# Fitting an antibody to a helix and its flanks on an archaeal nucleotidyltransferase

A surface that mixes greasy side chains with charges and exposed backbone poses a double problem: a binder must cover the nonpolar parts without stranding the polar ones away from water. Here an antibody Fv meets such a site on a nucleotidyltransferase from Thermoplasmata archaeon HGW-Thermoplasmata-1. All structures and outcomes below come from prediction, not from measurement.

Target: MDTHALIKIKEFKKELEDANVDPDRVVFFGSRTTDNYRDDSDIDLLVVSKKFRGVNVLKRGVMLYKHWNLDYPVDFICLTPEEFNERKNRFSIVSEALVAGVVV

Starting antibody: VH: EVQLLESGGGLVQPGGSLRLSCAASGITSMDRIFFYWVRQAPGKGLEWIGSIIYYLGIVTYYADSAKGRFTISRDNSKNTLYLQMNSLRAEDTAVYYCARFEPRGPTSSWLWGQGTLVTVSS VL: DIQMTQSPSSLSASVGDRVTITCQASESVSRYYLAWYQQKPGKAPKLLIYRASNLQSGVPSRFSGSGSGTDFTLTISSLQPEDFATYYCQQDNSGPDTKLTFGGGTKVEIK

Predicted complex (target, then binder):
């Protein structure tokens, strides 16, 4: 587990709250949550917010990326609460992130 | 050192068109960098025109004053940002600046070009 | 859209004076996106302060920024001759649309 990244992700979640992105849930997943990661590995985040309703997928990622001041590469999965609830109960990247990831 | 240089300004008649360029030097890619067009009419304040970023695809944003008439694009192979302006009006007379914002890293940095003057007059 | 109301619109001051310029947002704004610029006639805006209070490299320490929520302040502790310019606040946190908005500017003139 990359514990330095986790600390920075907690700060990022607070920044999203301050910016009215309303992050209902942030899940840190992927290789940096294991012992098997490279220095150049991405931070993988699942973010759930009602603010994504009516917003296309590319613009959702940009909403989050504008707050990303960490020097890590990052990949976002951006879902509305409805999309999250639909996907969490079946085999998907969402359900795998919930099993193996860390709720922030 | 990153630098931005606008070009393409000049005198144009109402109803005409003009394309502005913003050449970014000192970077390897425009990807994951926010780019902006901002204008300033003579004696007035700063007005945002629009933005572009490539993150996982190209995303653009436009001010109401620009929507439907102006188009922002880029050529990543030339590290160049464009503003295509159509149906120009006298109130579009301004100095046009490009600006950029890099969110990643220990220091976020805003950078502005020197501006290019567009005059819309008969 | 977030409206940025900057006060005063102009002021006259003497060299050595303490100058305070305020910017009020129509709704709460993250400090992360709040910036201050200086602009001289015929020149591009120059970044002074980013993230509400961080001094940009090469900017004199007499400039400082503070504030949070809706109320932000730029202070010049001891005005110098080169500080006569127009000052703008900026934010780029307008929800999902990611728009820049600028204050109306404050012109600082020699008394």

HC and LC mark the antibody's heavy and light chains, each numbered sequentially. At the start, HC loops cover target V62 and Y65 on a helix and reach V74 and F76 on a strand, while LC loops meet target E15, A19, K66 and H67. Each round mutates the baseline, the best design so far.

## Round 1: HC E102D and LC S28P

HC E102D with LC S28P is a probable wash. Neither acid at HC 102 holds a steady contact with the target, and LC 28 only grazes target N20 as serine or proline. The hydrogen bond from LC Y33 to target H67 disappears at little apparent cost. The starting design remains the baseline.

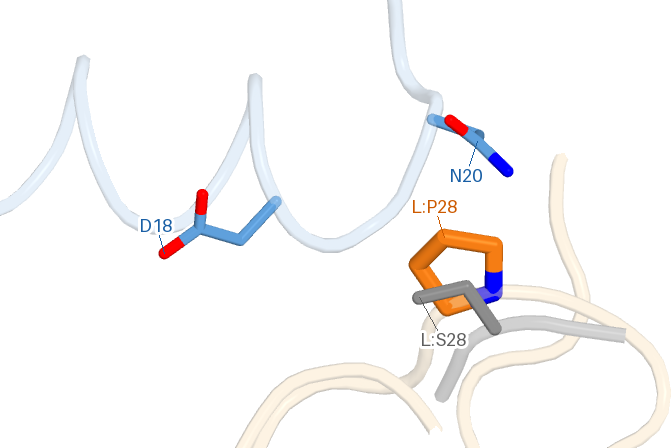
LC S28P near target D18 and N20, with the old side chain gray, the new one orange and target residues blue. Only one of the repeated predictions is pictured each time, with dashes for its possible hydrogen bonds; some don't hold up in repeat predictions, and the text doesn't count them.

## Round 2: HC Y55F/F101Y/G105N

Introducing HC Y55F/F101Y/G105N raises predicted affinity. Without its hydroxyl, HC 55 trades a hydrogen bond to the backbone of target V74 for packing against that residue, and still rests on G61, Y65 and F76. HC R32 now bonds to the V74 backbone, which may compensate.

HC 101 still only brushes target K66, and HC N105 gives up the glycine's backbone bond to target N69. No single mutation can be credited, and all three enter the baseline.

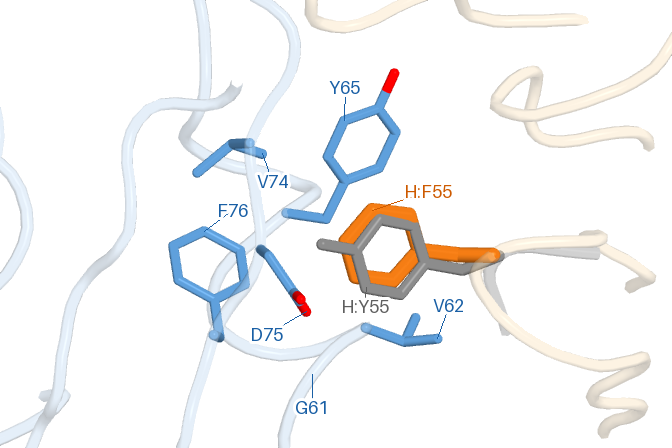
HC Y55F with target G61, V62, Y65, V74, D75 and F76.

## Round 3: HC F55I and LC D92E

HC F55I with LC D92E is a predicted loss for binding. Either acid at LC 92 forms a salt bridge with target K66. Isoleucine at HC 55, however, touches target V62 and Y65 while abandoning G61, V74 and F76, and LC S30 slips off target A19. The likeliest explanation is that a short, branched side chain cannot span helix and strand as the ring does. The baseline stands.

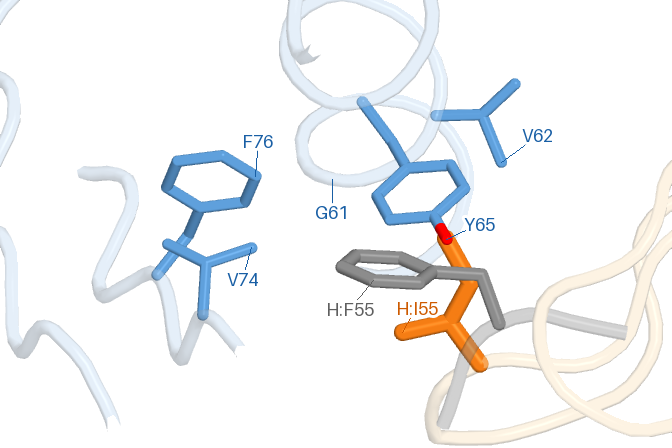
HC F55I with target G61, V62, Y65, V74 and F76.

## Round 4: LC S94W

LC S94W probably makes no difference on this target. Serine skims target A19, M63 and K66, whereas tryptophan lies against M63 and K66 and hydrogen-bonds to the M63 backbone. HC R32 gains a salt bridge to target D75 and HC R104 a hydrogen bond to target Y65, while LC S30 leaves A19. The richer contacts do not explain the flat result, and the mutation is dropped.

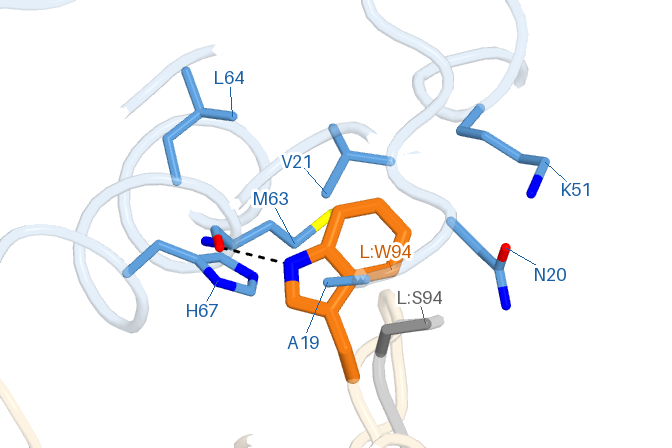
LC S94W with target A19, N20, V21, K51, M63, L64 and H67.

## Round 5: HC P103Y

Introducing HC P103Y lowers computed affinity. Proline sits against target Y65, but tyrosine contacts K66 instead, and HC R32 loses its hydrogen bonds to target Y65 and V74. Proline's compact ring restricts the backbone, so it may hold this loop in a shape that also lets its neighbors seat. Proline stays.

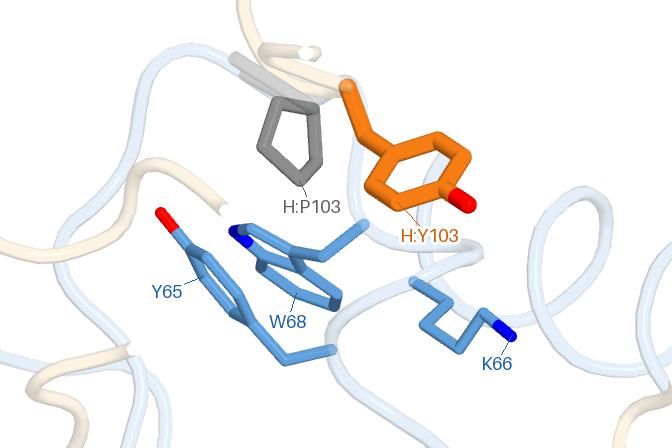
HC P103Y with target Y65, K66 and W68.

## Round 6: HC G57K/Y101Q/P106I

HC G57K/Y101Q/P106I is a large predicted loss for binding. In the baseline, HC G57 and Y101 lightly touch target L58 and K66, respectively, and HC P106 rests on target N69. The variant cannot be placed reliably, so its contacts are unknown. Replacing a glycine, an aromatic residue and a proline together may disturb loop shape. None is kept.

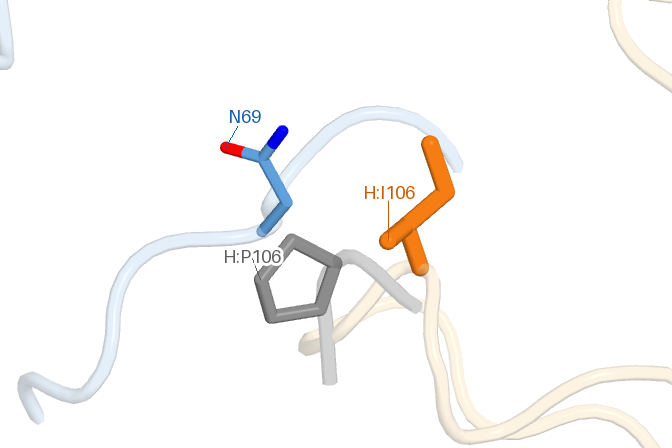
HC P106I, overlaid on the baseline pose, beside target N69.

## Round 7: HC F55W and LC D92L

HC F55W with LC D92L is a probable impairment, and a severe one. No trustworthy complex emerges. Leucine cannot make the salt bridge that LC D92 forms with target K66, and tryptophan may be too bulky for the phenylalanine's place among target G61, Y65, V74 and F76. Either or both could be responsible, and the baseline is unchanged.

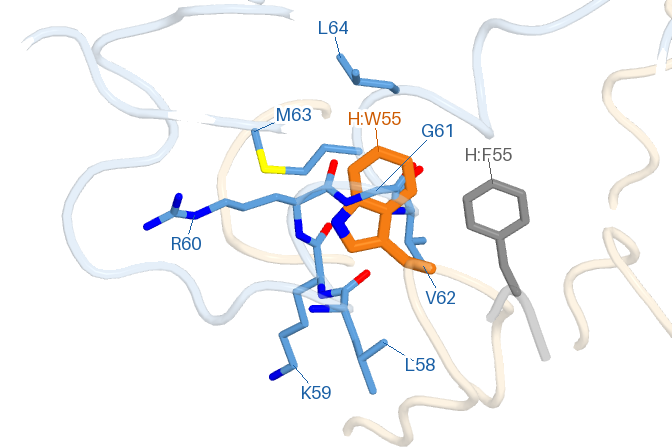
HC F55W, overlaid on the baseline pose, beside target residues L58 through L64.

## Round 8: HC R32Y and LC P96I

Introducing HC R32Y and LC P96I keeps predicted affinity about level. Tyrosine at HC 32 preserves the packing and backbone hydrogen bond with target Y65, neither of which needs a charge, but loses the bond to V74. LC 96 shifts from target V55 to K51. The pair appears tolerated but is not carried forward.

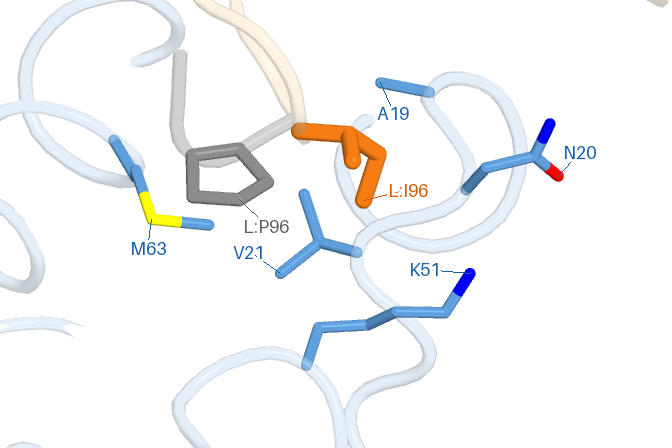
LC P96I, with the old binder overlaid on the new pose, near target A19, N20, V21, K51 and M63.

## Round 9: LC S30D

LC S30D is a large loss for modelled binding. Serine lies against target A19, while the aspartate variant has no dependable placement. Target E15 and D18 are nearby, so repulsion between carboxylates is a reasonable inference. Serine is retained.

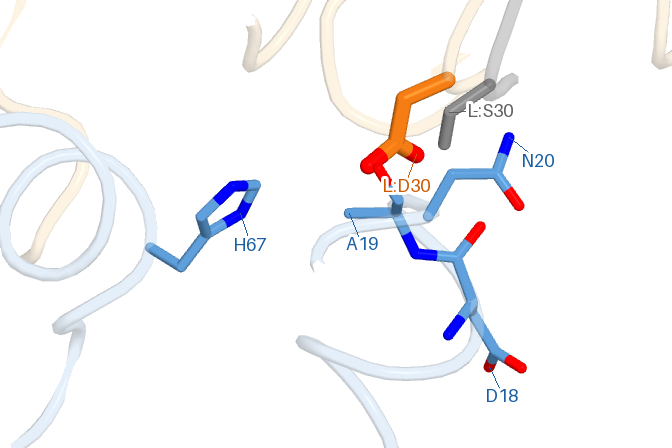
LC S30D, overlaid on the baseline pose, near target D18, A19, N20 and H67.

## Round 10: HC I58P and LC Y33H

HC I58P with LC Y33H is a probable improvement. Histidine at LC 33 keeps the packing and hydrogen bond with target H67 but releases K66. HC 58 stays at the fringe of target L58, and HC R104 gains a hydrogen bond to target Y65. The smaller ring may fit better, or proline may steady its loop; the round cannot separate these ideas. Both mutations join the baseline.

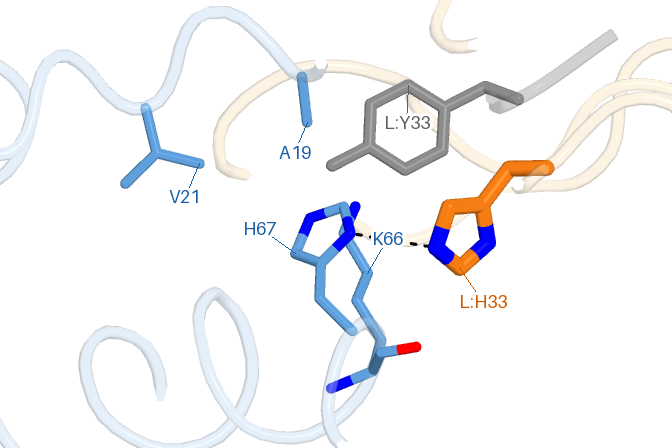
LC Y33H with target A19, V21, K66 and H67.

## Round 11: LC Y32I

Introducing LC Y32I raises expected affinity. Tyrosine leans on target E15 alone, whereas isoleucine contacts both E15 and H67. LC S30 also gains a hydrogen bond to E15. A compact aliphatic group seems to nestle better here, enough to outweigh losing the salt bridge from LC R51 to target E15 and the contact of HC F55 with target V74. This becomes the baseline.

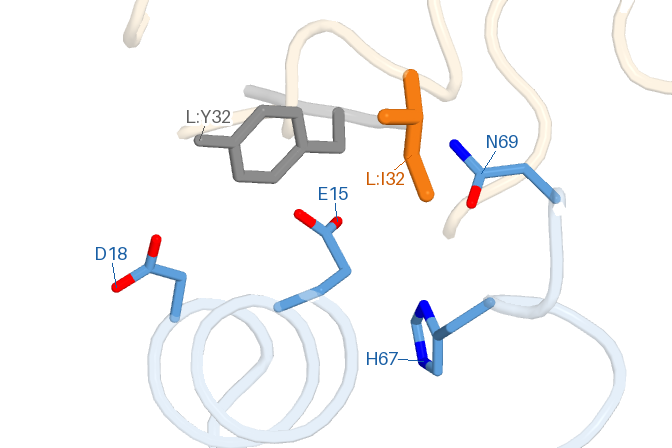
LC Y32I with target E15, D18, H67 and N69.

## Round 12: HC P103I and LC R51H

HC P103I with LC R51H is a heavy predicted loss for binding. By now HC P103 rests on target Y65 and W68 and pairs backbone to backbone with L70, while LC R51 merely grazes target N69. The variant gives no credible pose to inspect, but these roles and round 5 make the missing proline the stronger suspect. Both mutations are discarded.

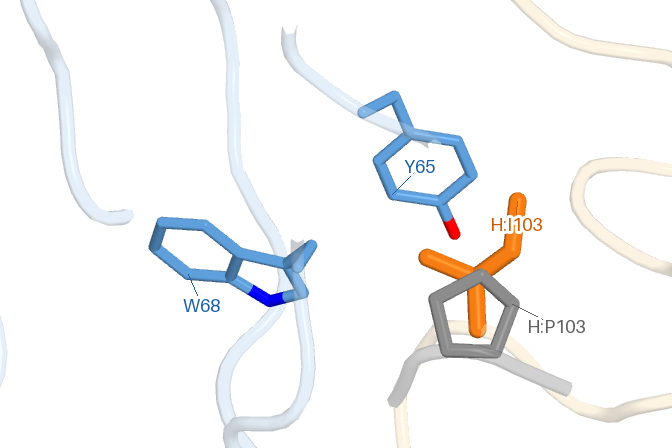
HC P103I, overlaid on the baseline pose, beside target Y65 and W68.

## Round 13: HC Y101F/P103V and LC H33N

HC Y101F/P103V with LC H33N is probably a major impairment. Valine at HC 103 meets target K66, H67 and N69 in place of Y65, W68 and L70. LC N33 loses the histidine's hold on target H67, and HC 101 remains marginal.

The changes spread: LC S30, I32 and G95 lose their links to target E15, H67 and K66, respectively. New contacts, including a salt bridge from LC R51 to target E15, apparently fail to compensate. The baseline holds.

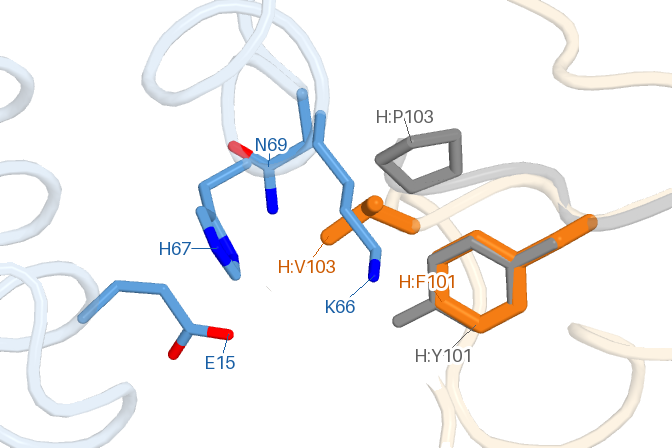
HC Y101F/P103V, with the old binder overlaid on the new pose, near target E15, K66, H67 and N69.

## Round 14: LC S94P

Introducing LC S94P lowers modelled affinity. In this baseline the serine backbone hydrogen-bonds to target K66; proline forfeits that bond and settles against target A19. Although LC H33 gains contact with K66, the links from HC R32 to target D75 and from LC S30 to target E15 vanish. Since tryptophan is tolerated on an earlier baseline, proline's backbone constraints are a likelier cause than its size. Serine stays.

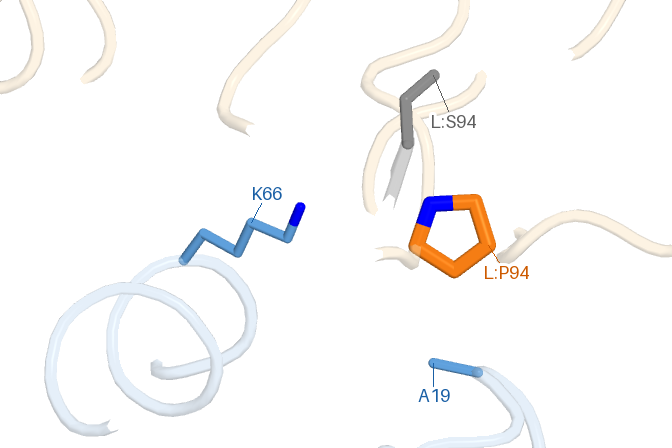
LC S94P, with the old binder overlaid on the new pose, near target A19 and K66.

## Round 15: HC I53N and LC H33Q/G95E

HC I53N with LC H33Q/G95E is a large computed loss for binding. Each original residue has a role: HC I53 covers target V62 and Y65, LC H33 engages target H67, and the LC G95 backbone bonds to target K66. A polar group on the greasy patch, a missing ring or a less flexible loop could each hurt, but without a reliable pose the cause is unresolved. None is adopted.

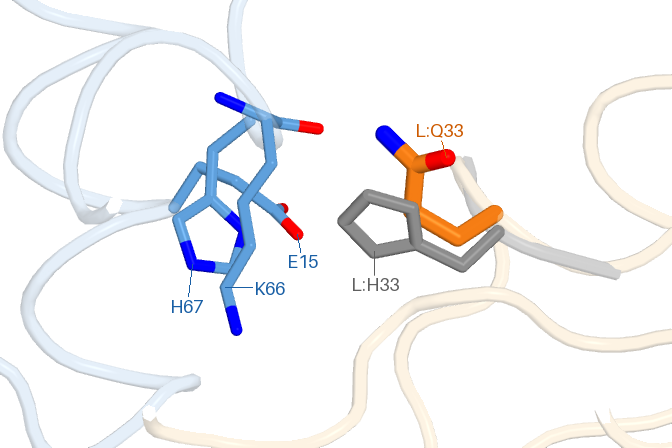
LC H33Q, overlaid on the baseline pose, near target E15, K66 and H67.

## Round 16: HC L56T/P103L

HC L56T/P103L is a probable impairment. HC 56 stays peripheral, near target L58. Leucine at HC 103 contacts target H67, W68 and N69 but loses Y65 and the backbone bond to L70. HC R104 and LC H33 find new contacts, while HC R32 parts from target D75 and LC I32 from target H67. The pattern again points to the proline, and the baseline is kept.

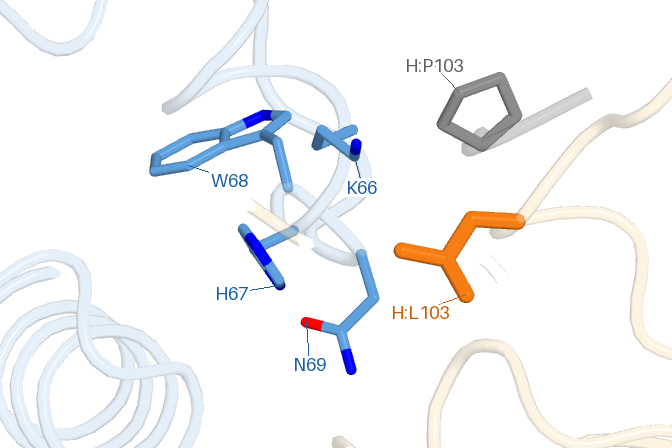
HC P103L, with the old binder overlaid on the new pose, near target K66, H67, W68 and N69.

## The resulting design

The best design is the baseline from round 11, carrying HC Y55F/I58P/F101Y/G105N and LC Y32I/Y33H. It is predicted to bind far better than the start, with a confidently modelled interface.

Final antibody: VH: EVQLLESGGGLVQPGGSLRLSCAASGITSMDRIFFYWVRQAPGKGLEWIGSIIYFLGPVTYYADSAKGRFTISRDNSKNTLYLQMNSLRAEDTAVYYCARYEPRNPTSSWLWGQGTLVTVSS VL: DIQMTQSPSSLSASVGDRVTITCQASESVSRIHLAWYQQKPGKAPKLLIYRASNLQSGVPSRFSGSGSGTDFTLTISSLQPEDFATYYCQQDNSGPDTKLTFGGGTKVEIK

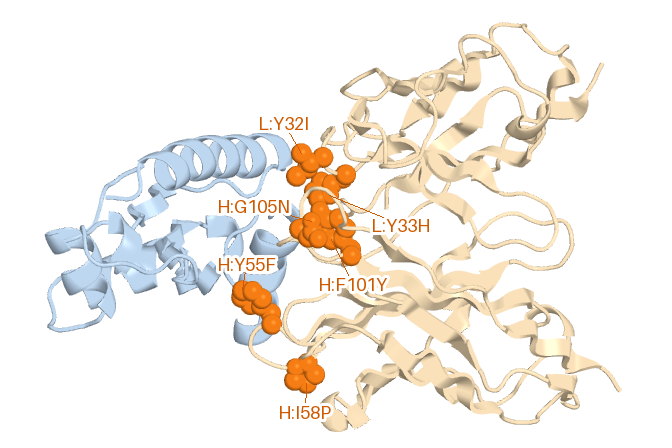
The whole final complex, with the target pale blue, the binder pale orange and side chains that differ from the start as orange spheres.

## What this target wants

The predictions favor nonpolar cover over target V62 and Y65, supplied by HC F34 and I53, with HC V59 extending it to target L58 and K59. Phenylalanine at HC 55 reaches across to target F76; designs with isoleucine or tryptophan there fare worse, though each carries a second mutation. HC 103 favors proline against target Y65 and W68, and every variant that replaces it loses ground. HC R32 links target Y65, V74 and D75, although tyrosine appears tolerable there.

Around target E15 and H67, the predictions favor compact side chains: serine at LC 30, isoleucine at LC 32 and, less certainly, histidine at LC 33. Target K66 is held by the backbone of LC S94 and G95.

The clearest things to avoid are aspartate at LC 30, proline at LC 94 and the loss of HC P103. Combined mutations also suggest caution about making HC 53 polar or removing the acid at LC 92. Extra contacts alone do not ensure better predicted binding, so judge each side chain by what it lets its neighbors do as well.